# A nanobody against a DUF3775 domain, one mutation at a time

A helical tryptophan marked our site on the target, a DUF3775 domain-containing protein. Around it lay other aromatic rings, an arginine and several acidic side chains.

The target: MLDISTYKIAQIILMARELDRAEGELRGFLENLTEEEAVSLVAVMWIGRDTFGPDELEDAKQTAREEASSPTADYLLGTPHLSDHLENGLDALGLSASDDEDDLVRGG

The starting nanobody: QVQLVETGGGLVQPGGSLRLSCTASGFTFKHFDMNWVRQAPGKGLEWLSGISGTHGDTSYADSVKGRFTISRDNAKNTLYLQMNSLQPDDTAVYFCARTSLFYQNDDTRDFDYWGQGTQVTVSS

Here is the predicted structure of the unmutated complex.
Amino acid sequence: MLDISTYKIAQIILMARELDRAEGELRGFLENLTEEEAVSLVAVMWIGRDTFGPDELEDAKQTAREEASSPTADYLLGTPHLSDHLENGLDALGLSASDDEDDLVRGG
Amino acid sequence: QVQLVETGGGLVQPGGSLRLSCTASGFTFKHFDMNWVRQAPGKGLEWLSGISGTHGDTSYADSVKGRFTISRDNAKNTLYLQMNSLQPDDTAVYFCARTSLFYQNDDTRDFDYWGQGTQVTVSS
């Protein structure tokens, strides 16, 4: 199961699209995630990157726990196309952040 | 424990062929991109070919394109390299290497585990 809300993923997606403005904010946000939230976030990104299938969410989470070698914030902030991967991962899981993203942009 | 074991190296005449195998254990093979890298005597490492875990997409260095074919059998946890039209300058130790899942840059090949290598010698 996904241990991070789609609302939090939407916030991350929007910050990742504006890194020249939001890098510090995104880093702080990522550093304050719980371990299980961070693991879920990496798993969603890997599903969107097509490294794992959407039916393999728990395998991806366990692999993220076992193979981690650097802080999650450093890894994700250095990952090109992070926002695209996260959106694609949500889509593959049958979820969407699009309404949450629209709310956040319009002054939500 | 992650293990990668290469087999299939040996002595072959110029123009000949060899098929290398790399048997993987200790991880879920299908999730990882896999690679062949070689080191000729007195030279640095040269990446030759890679194959993705999920869709089996392949890529090749220009030096081997058209002569070498990478493939994988996820059911057998095995990576292959078919080498055709071998020449003396293909003489090297050939390594199987696993791409880290935590790669960040598509142009940077970050290998976290390597096999011991298998010697290929192309000589008359």

Every structure and outcome here was computed, with no measured affinity behind it. Numbering runs sequentially along each chain rather than by an antibody scheme.

At the start, the binder's CDR3 loop set Leu101 and Phe102 against that tryptophan, Trp46, while its Arg98 paired with target Glu67. CDR1 met target Phe52 and Glu56, and CDR2 met target Asp50 and Thr51. Each step changed one binder residue in the current lead, the best design up to that point.

## Step 1: Leu101Ile

From what the model said, Leu101Ile likely enhanced binding. Leucine had rested on target Trp46 and Phe52, its backbone hydrogen-bonded to Arg49 and Tyr75. Isoleucine kept the Trp46 and Arg49 contacts and traded the others for target Thr63 and Glu67.

Binder Phe32 also reached that glutamate, and binder Tyr103 gained hydrogen bonds to target Thr51 and Tyr75. Branching closer to the backbone may have seated the loop better. This became the current lead.

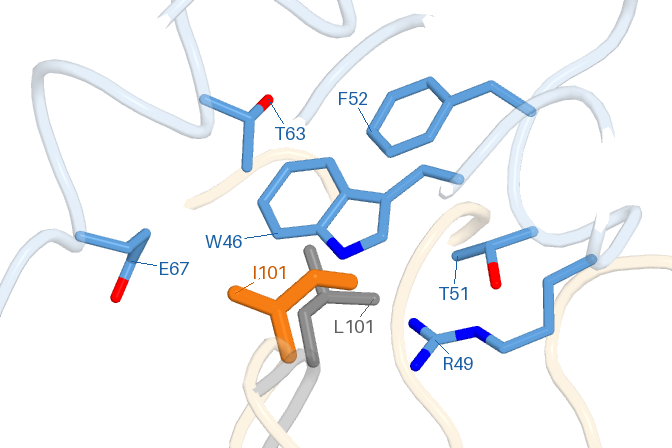
Leu101Ile, with the old side chain gray, the new one orange and target residues, including Trp46, Thr63 and Glu67, blue. Throughout, dashed lines are the polar contacts of just the one model drawn; the description keeps to bonds found in a majority of the models.

## Step 2: Phe32Thr

The Phe32Thr variant's predicted affinity decreased. In CDR1, phenylalanine had leaned on target Glu67, whereas threonine, probably too short, found no lasting partner. Binder Ile101 lost Glu67 too, and new contacts elsewhere did not compensate. Phe32 stayed.

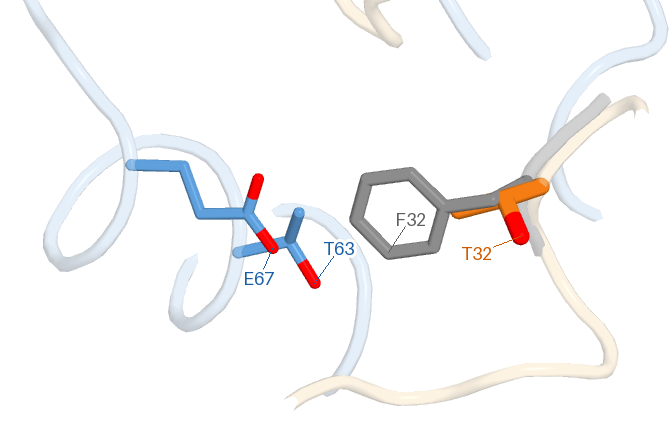
Phe32Thr beside target Thr63 and Glu67.

## Step 3: His31Leu

Introduced into this binder, His31Leu was a large predicted setback. The CDR1 histidine had lain against target Phe52 and hydrogen-bonded to Glu56. With leucine, the nanobody could not be placed reliably. Losing a flat, polar ring may have been responsible, and the mutation was dropped.

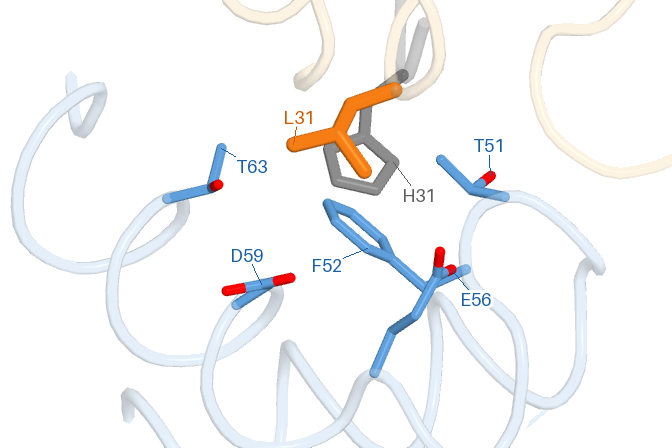
His31Leu near target Phe52, Glu56 and Asp59.

## Step 4: Tyr103Leu

Under Tyr103Leu, computed affinity went down. This CDR3 tyrosine had pressed against target Arg49 and made side-chain hydrogen bonds to it and to Thr51. Leucine retained only a backbone bond to Arg49. An aromatic ring with a hydroxyl likely suited the arginine better than plain hydrocarbon did, and tyrosine remained.

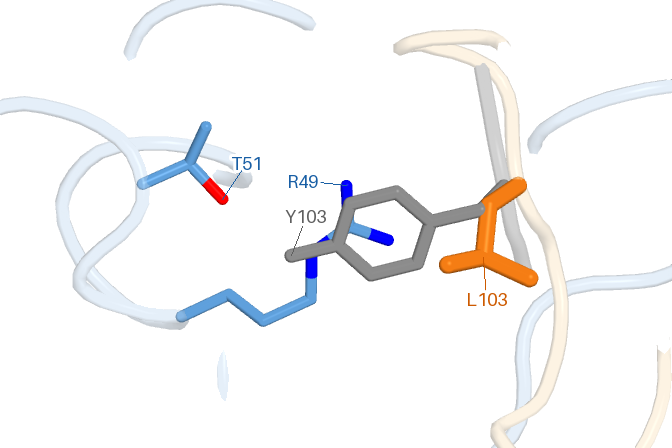
Tyr103Leu with target Arg49 and Thr51.

## Step 5: Phe102Tyr

According to the model, Phe102Tyr likely strengthened binding. The CDR3 phenylalanine already sat among target Trp46, Ala64, Glu67, Ala68 and Tyr75. Tyrosine preserved those contacts, added target Val42 and hydrogen-bonded to the backbone of Ala64.

A hydroxyl can be costly to bury without a partner, but this one apparently had one. The mutation joined Leu101Ile in the current lead.

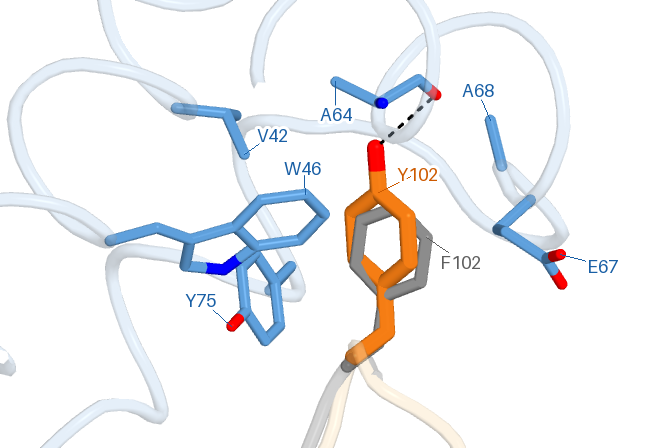
Phe102Tyr among target Val42, Trp46, Ala64 and Tyr75.

## Step 6: Tyr103Asn

The Tyr103Asn variant's modelled affinity fell. Asparagine gave up the tyrosine's hold on target Arg49 and merely grazed Tyr75, while binder Ile101 lost its own backbone bond to that arginine. Polarity alone seemed insufficient, and the lead stood.

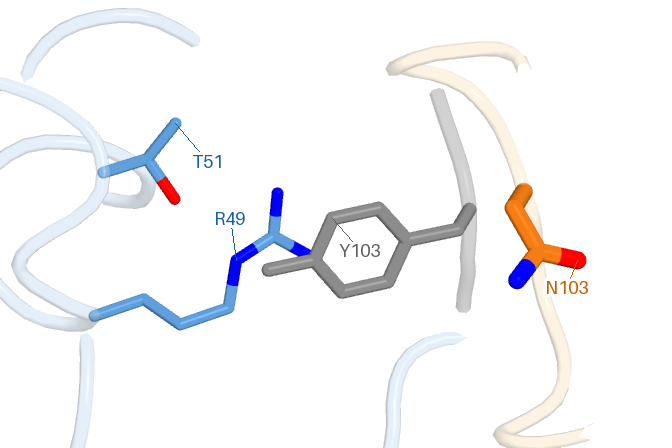
Tyr103Asn with target Arg49 and Thr51.

## Step 7: Phe111Tyr

Introduced into CDR3, Phe111Tyr was a neutral change for predicted binding. Neither ring made a persistent contact with the target, so this hydroxyl presumably had nothing there to engage. It was not carried forward.

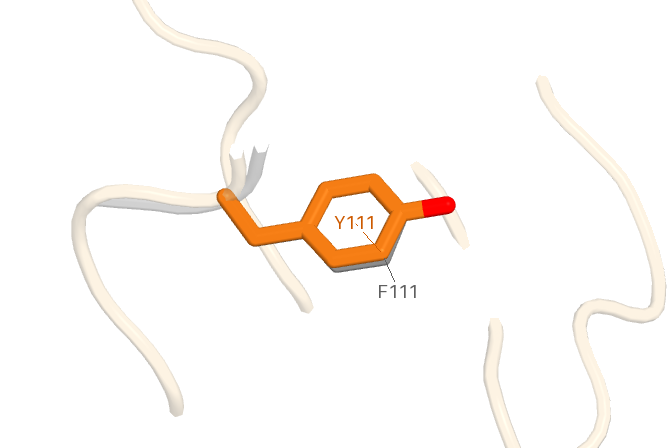
Phe111Tyr, with no target residue close enough to draw.

## Step 8: Arg98Tyr

Under Arg98Tyr, expected affinity dropped sharply. At the base of CDR3, arginine had formed a salt bridge with target Glu67. Tyrosine carried no charge to replace it, which may explain why no dependable complex emerged. Arg98 was kept.

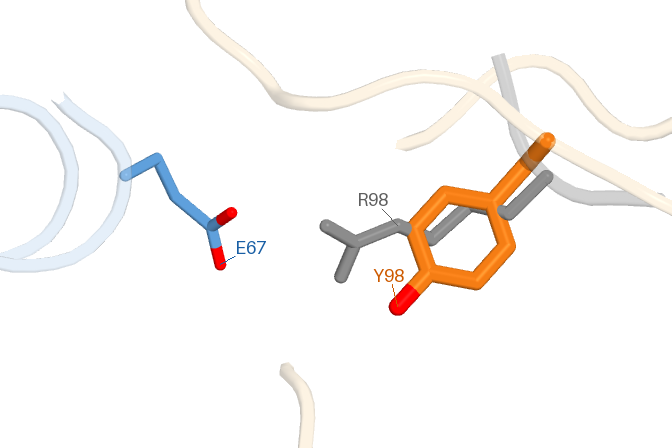
Arg98Tyr near target Glu67, with the variant laid onto the earlier design's pose.

## Step 9: Arg98Thr

From what the model said, Arg98Thr likely diminished binding greatly. The bridge to target Glu67 vanished, threonine made no stable contact, and binder Phe32 came off the same glutamate. Binder His31 gained contacts with target Glu56, but these apparently could not replace the charge pair. The lead was unchanged.

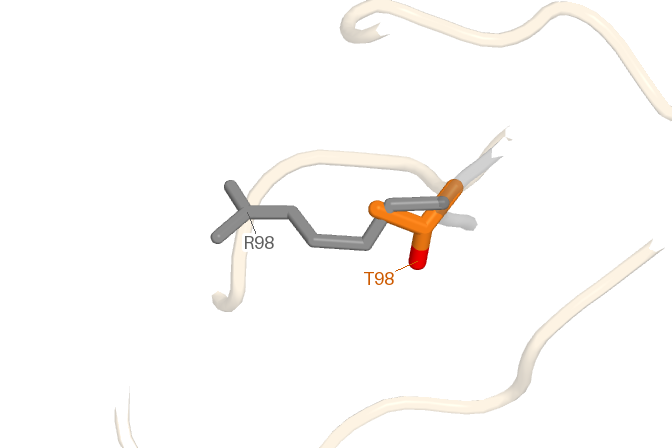
Arg98Thr, with the old binder laid onto the new pose and no target residue near enough to draw.

## Step 10: His31Glu

The His31Glu variant's predicted affinity decreased steeply. Histidine had rested on target Phe52, and with glutamate the binding geometry became uncertain. The mutation removed the ring and brought negative charge toward target Glu56 and Asp59, plausibly a double penalty. It was set aside.

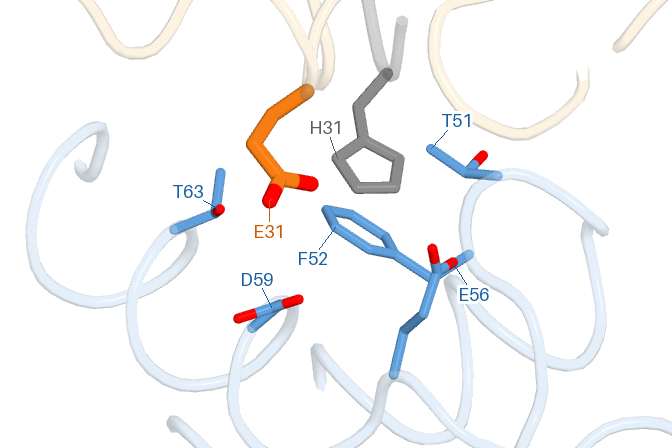
His31Glu near target Phe52, Glu56 and Asp59.

## Step 11: His31Arg

Introduced into this binder, His31Arg was a major setback for modelled binding. Yet arginine kept the contact with target Phe52 and formed salt bridges with Glu56 and Asp59, so the contacts did not explain the loss. Perhaps ring shape mattered more than complementary charge. Histidine stayed.

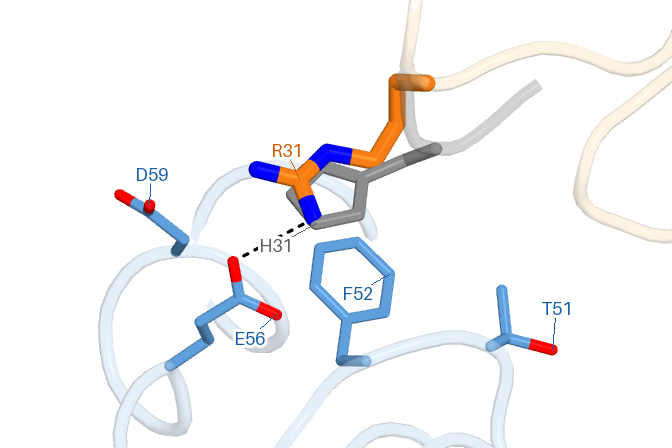
His31Arg with target Phe52, Glu56 and Asp59.

## Step 12: Tyr103Leu

Under Tyr103Leu, now next to binder Tyr102, computed affinity went far down. Leucine preserved the backbone bonds to target Arg49 and Tyr75 but lost the side-chain packing and hydrogen bond with Arg49. That pointed to the tyrosine side chain itself, which was retained.

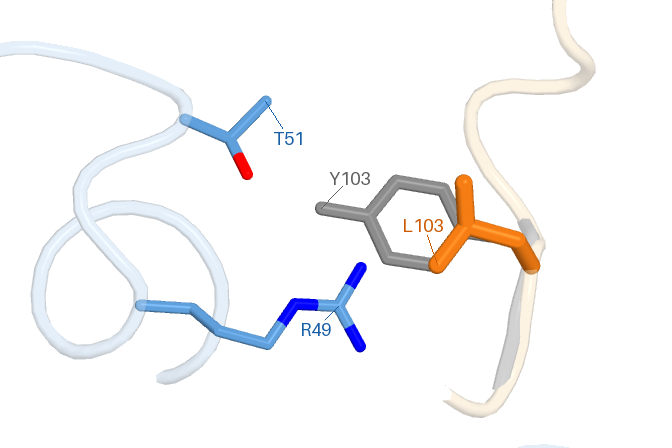
Tyr103Leu beside target Arg49 and Thr51.

## Step 13: Lys30His

By the model's account, Lys30His likely weakened binding. The CDR1 lysine had made a salt bridge with target Glu56, which histidine only brushed, probably because it was shorter and mostly uncharged. Binder His31 picked up a hydrogen bond to that glutamate without making up the difference, so Lys30 remained.

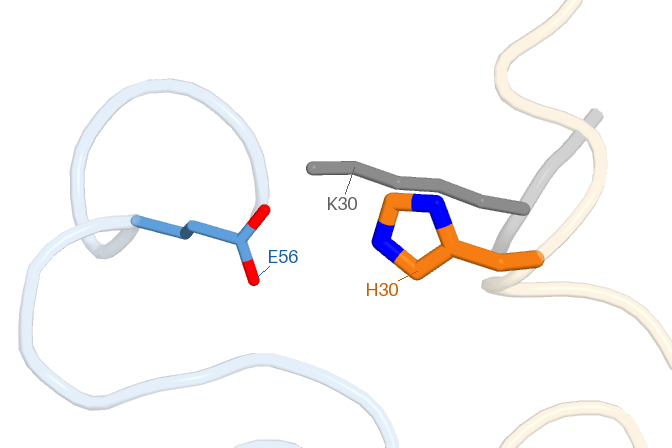
Lys30His beside target Glu56.

## Step 14: Tyr103Gln

The Tyr103Gln variant's expected affinity decreased. Although longer than asparagine, glutamine likewise lost target Arg49 and scarcely reached Tyr75. An amide seemed a poor substitute for the broad aromatic face, and the lead held.

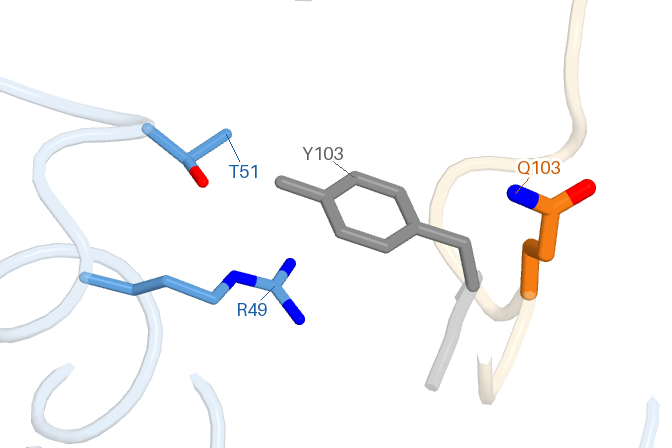
Tyr103Gln with target Arg49 and Thr51.

## Step 15: Arg98Glu

Placed in this binder, Arg98Glu was a severe predicted setback. The positive partner of target Glu67 became an acid, and the model settled on no trustworthy arrangement. Repulsion may have contributed, though the uncharged replacements suggested that losing arginine was damaging enough. The mutation was discarded.

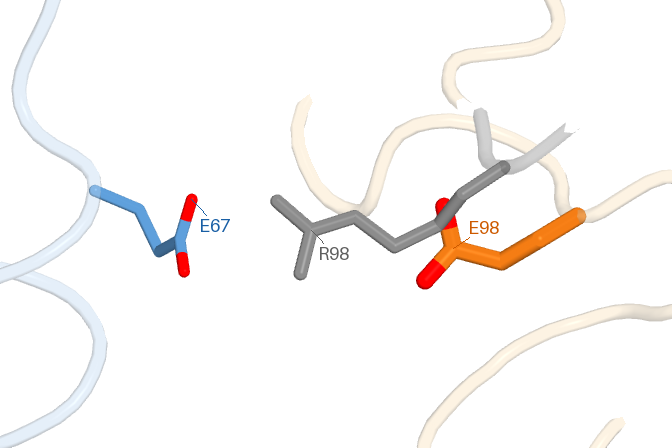
Arg98Glu near target Glu67.

## Step 16: Asp106Pro

Under Asp106Pro, predicted affinity went up. Neither residue at this CDR3 position engaged the target consistently, although binder Gln104 gained packing against target Thr79. The effect was presumably indirect: proline may have stiffened the loop, or removing a negative charge may have helped near an acidic surface. It entered the current lead.

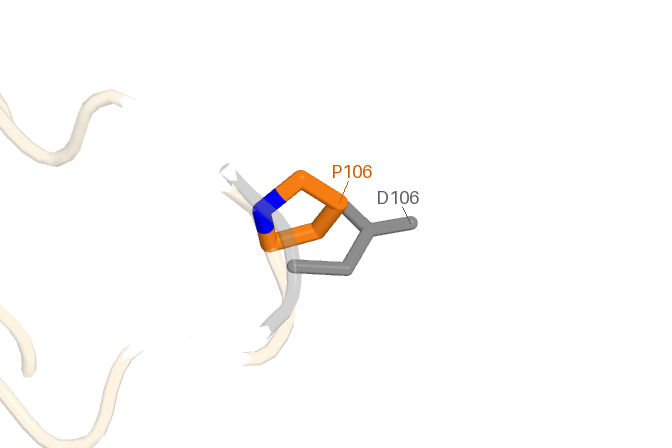
Asp106Pro, with no target residue close enough to draw.

## Step 17: Ile101Phe

From what the model said, Ile101Phe likely reduced binding drastically. Isoleucine had by now nestled among target Trp46, Thr51, Phe52, Thr63 and Glu67. Phenylalanine gave no convincing placement, perhaps because its ring was too bulky for that space. Isoleucine was kept.

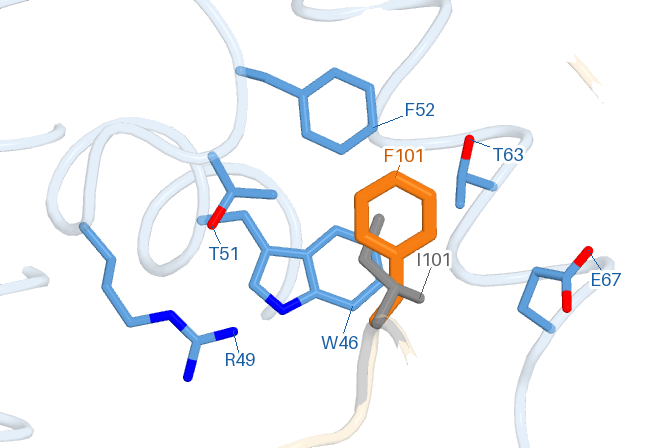
Ile101Phe among target Trp46, Phe52, Thr63 and Glu67.

## Step 18: His31Met

The His31Met variant's computed affinity fell a long way. Methionine touched target Phe52 and Asp59 but lacked histidine's hydrogen bond to Glu56. Binder Lys30 also lost its salt bridge, and binder Thr54 let go of target Asp50. A flexible chain may have supported these neighbours less well than a ring, and the lead stood.

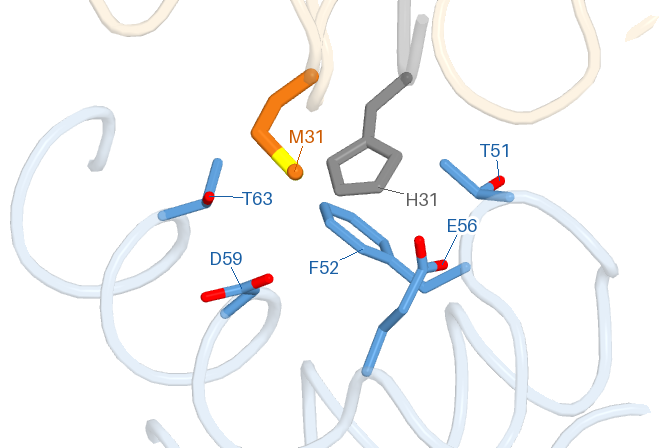
His31Met near target Phe52, Glu56 and Asp59.

## Step 19: His31Trp

Introduced into this binder, His31Trp was about neutral for predicted binding. Tryptophan kept both the packing against target Phe52 and the hydrogen bond to Glu56. It also lay against Glu56 and Asp59, while binder Phe32 lost target Glu67.

Like histidine, it offered an aromatic ring with an NH donor, which may be why it alone among the replacements was tolerated. With no clear gain, His31 stayed.

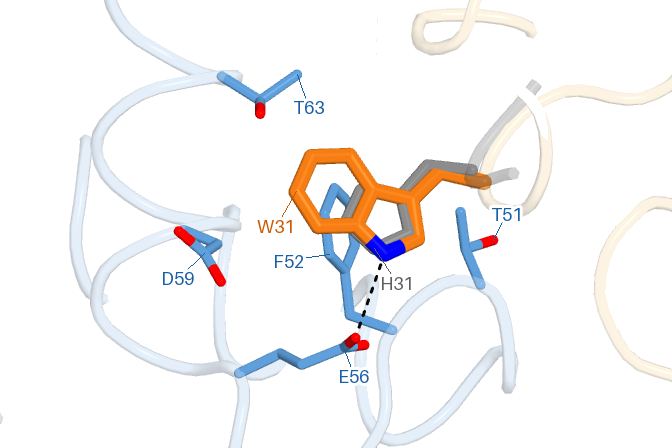
His31Trp with target Phe52, Glu56 and Asp59.

## Leu101Ile+Phe102Tyr+Asp106Pro

The best design of the series carried Leu101Ile+Phe102Tyr+Asp106Pro. Its predicted binding ranked far above that of the start, and its interface was modelled with confidence.

Its sequence: QVQLVETGGGLVQPGGSLRLSCTASGFTFKHFDMNWVRQAPGKGLEWLSGISGTHGDTSYADSVKGRFTISRDNAKNTLYLQMNSLQPDDTAVYFCARTSIYYQNPDTRDFDYWGQGTQVTVSS

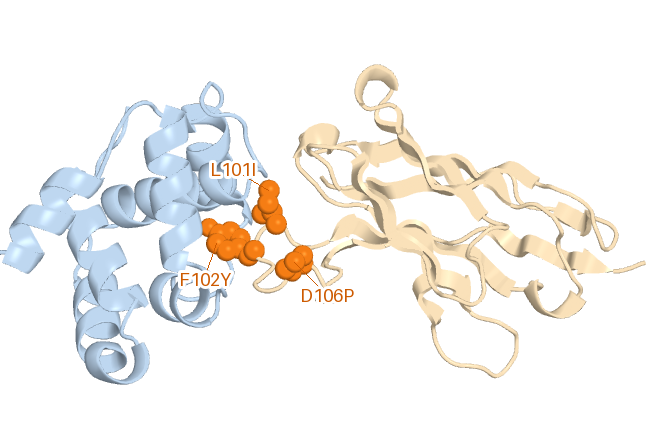
The whole complex, with the target pale blue, the binder pale orange and the side chains of Leu101Ile+Phe102Tyr+Asp106Pro as orange spheres.

## What this target wanted

So what did the predictions favor? Against target Trp46, they favored a branched aliphatic residue at binder position 101, isoleucine over leucine, and a tyrosine at 102 that could bond to the target's backbone. They preferred another tyrosine at 103 for target Arg49, and proline over aspartate at 106, away from direct contact.

Around that core, they favored binder Arg98 and Phe32 against target Glu67, and binder Lys30 against target Glu56. Position 31 did best with an aromatic hydrogen-bond donor, histidine or tryptophan. Binder Thr54, His55 and Gln104 also supplied hydrogen bonds, but were never varied.

The changes to avoid, by these predictions, were removing the positive charge at 98 or 30, putting a bulky ring at 101, and giving up the ring at 31, 32 or 103. At position 31, even new salt bridges did not make up for that loss.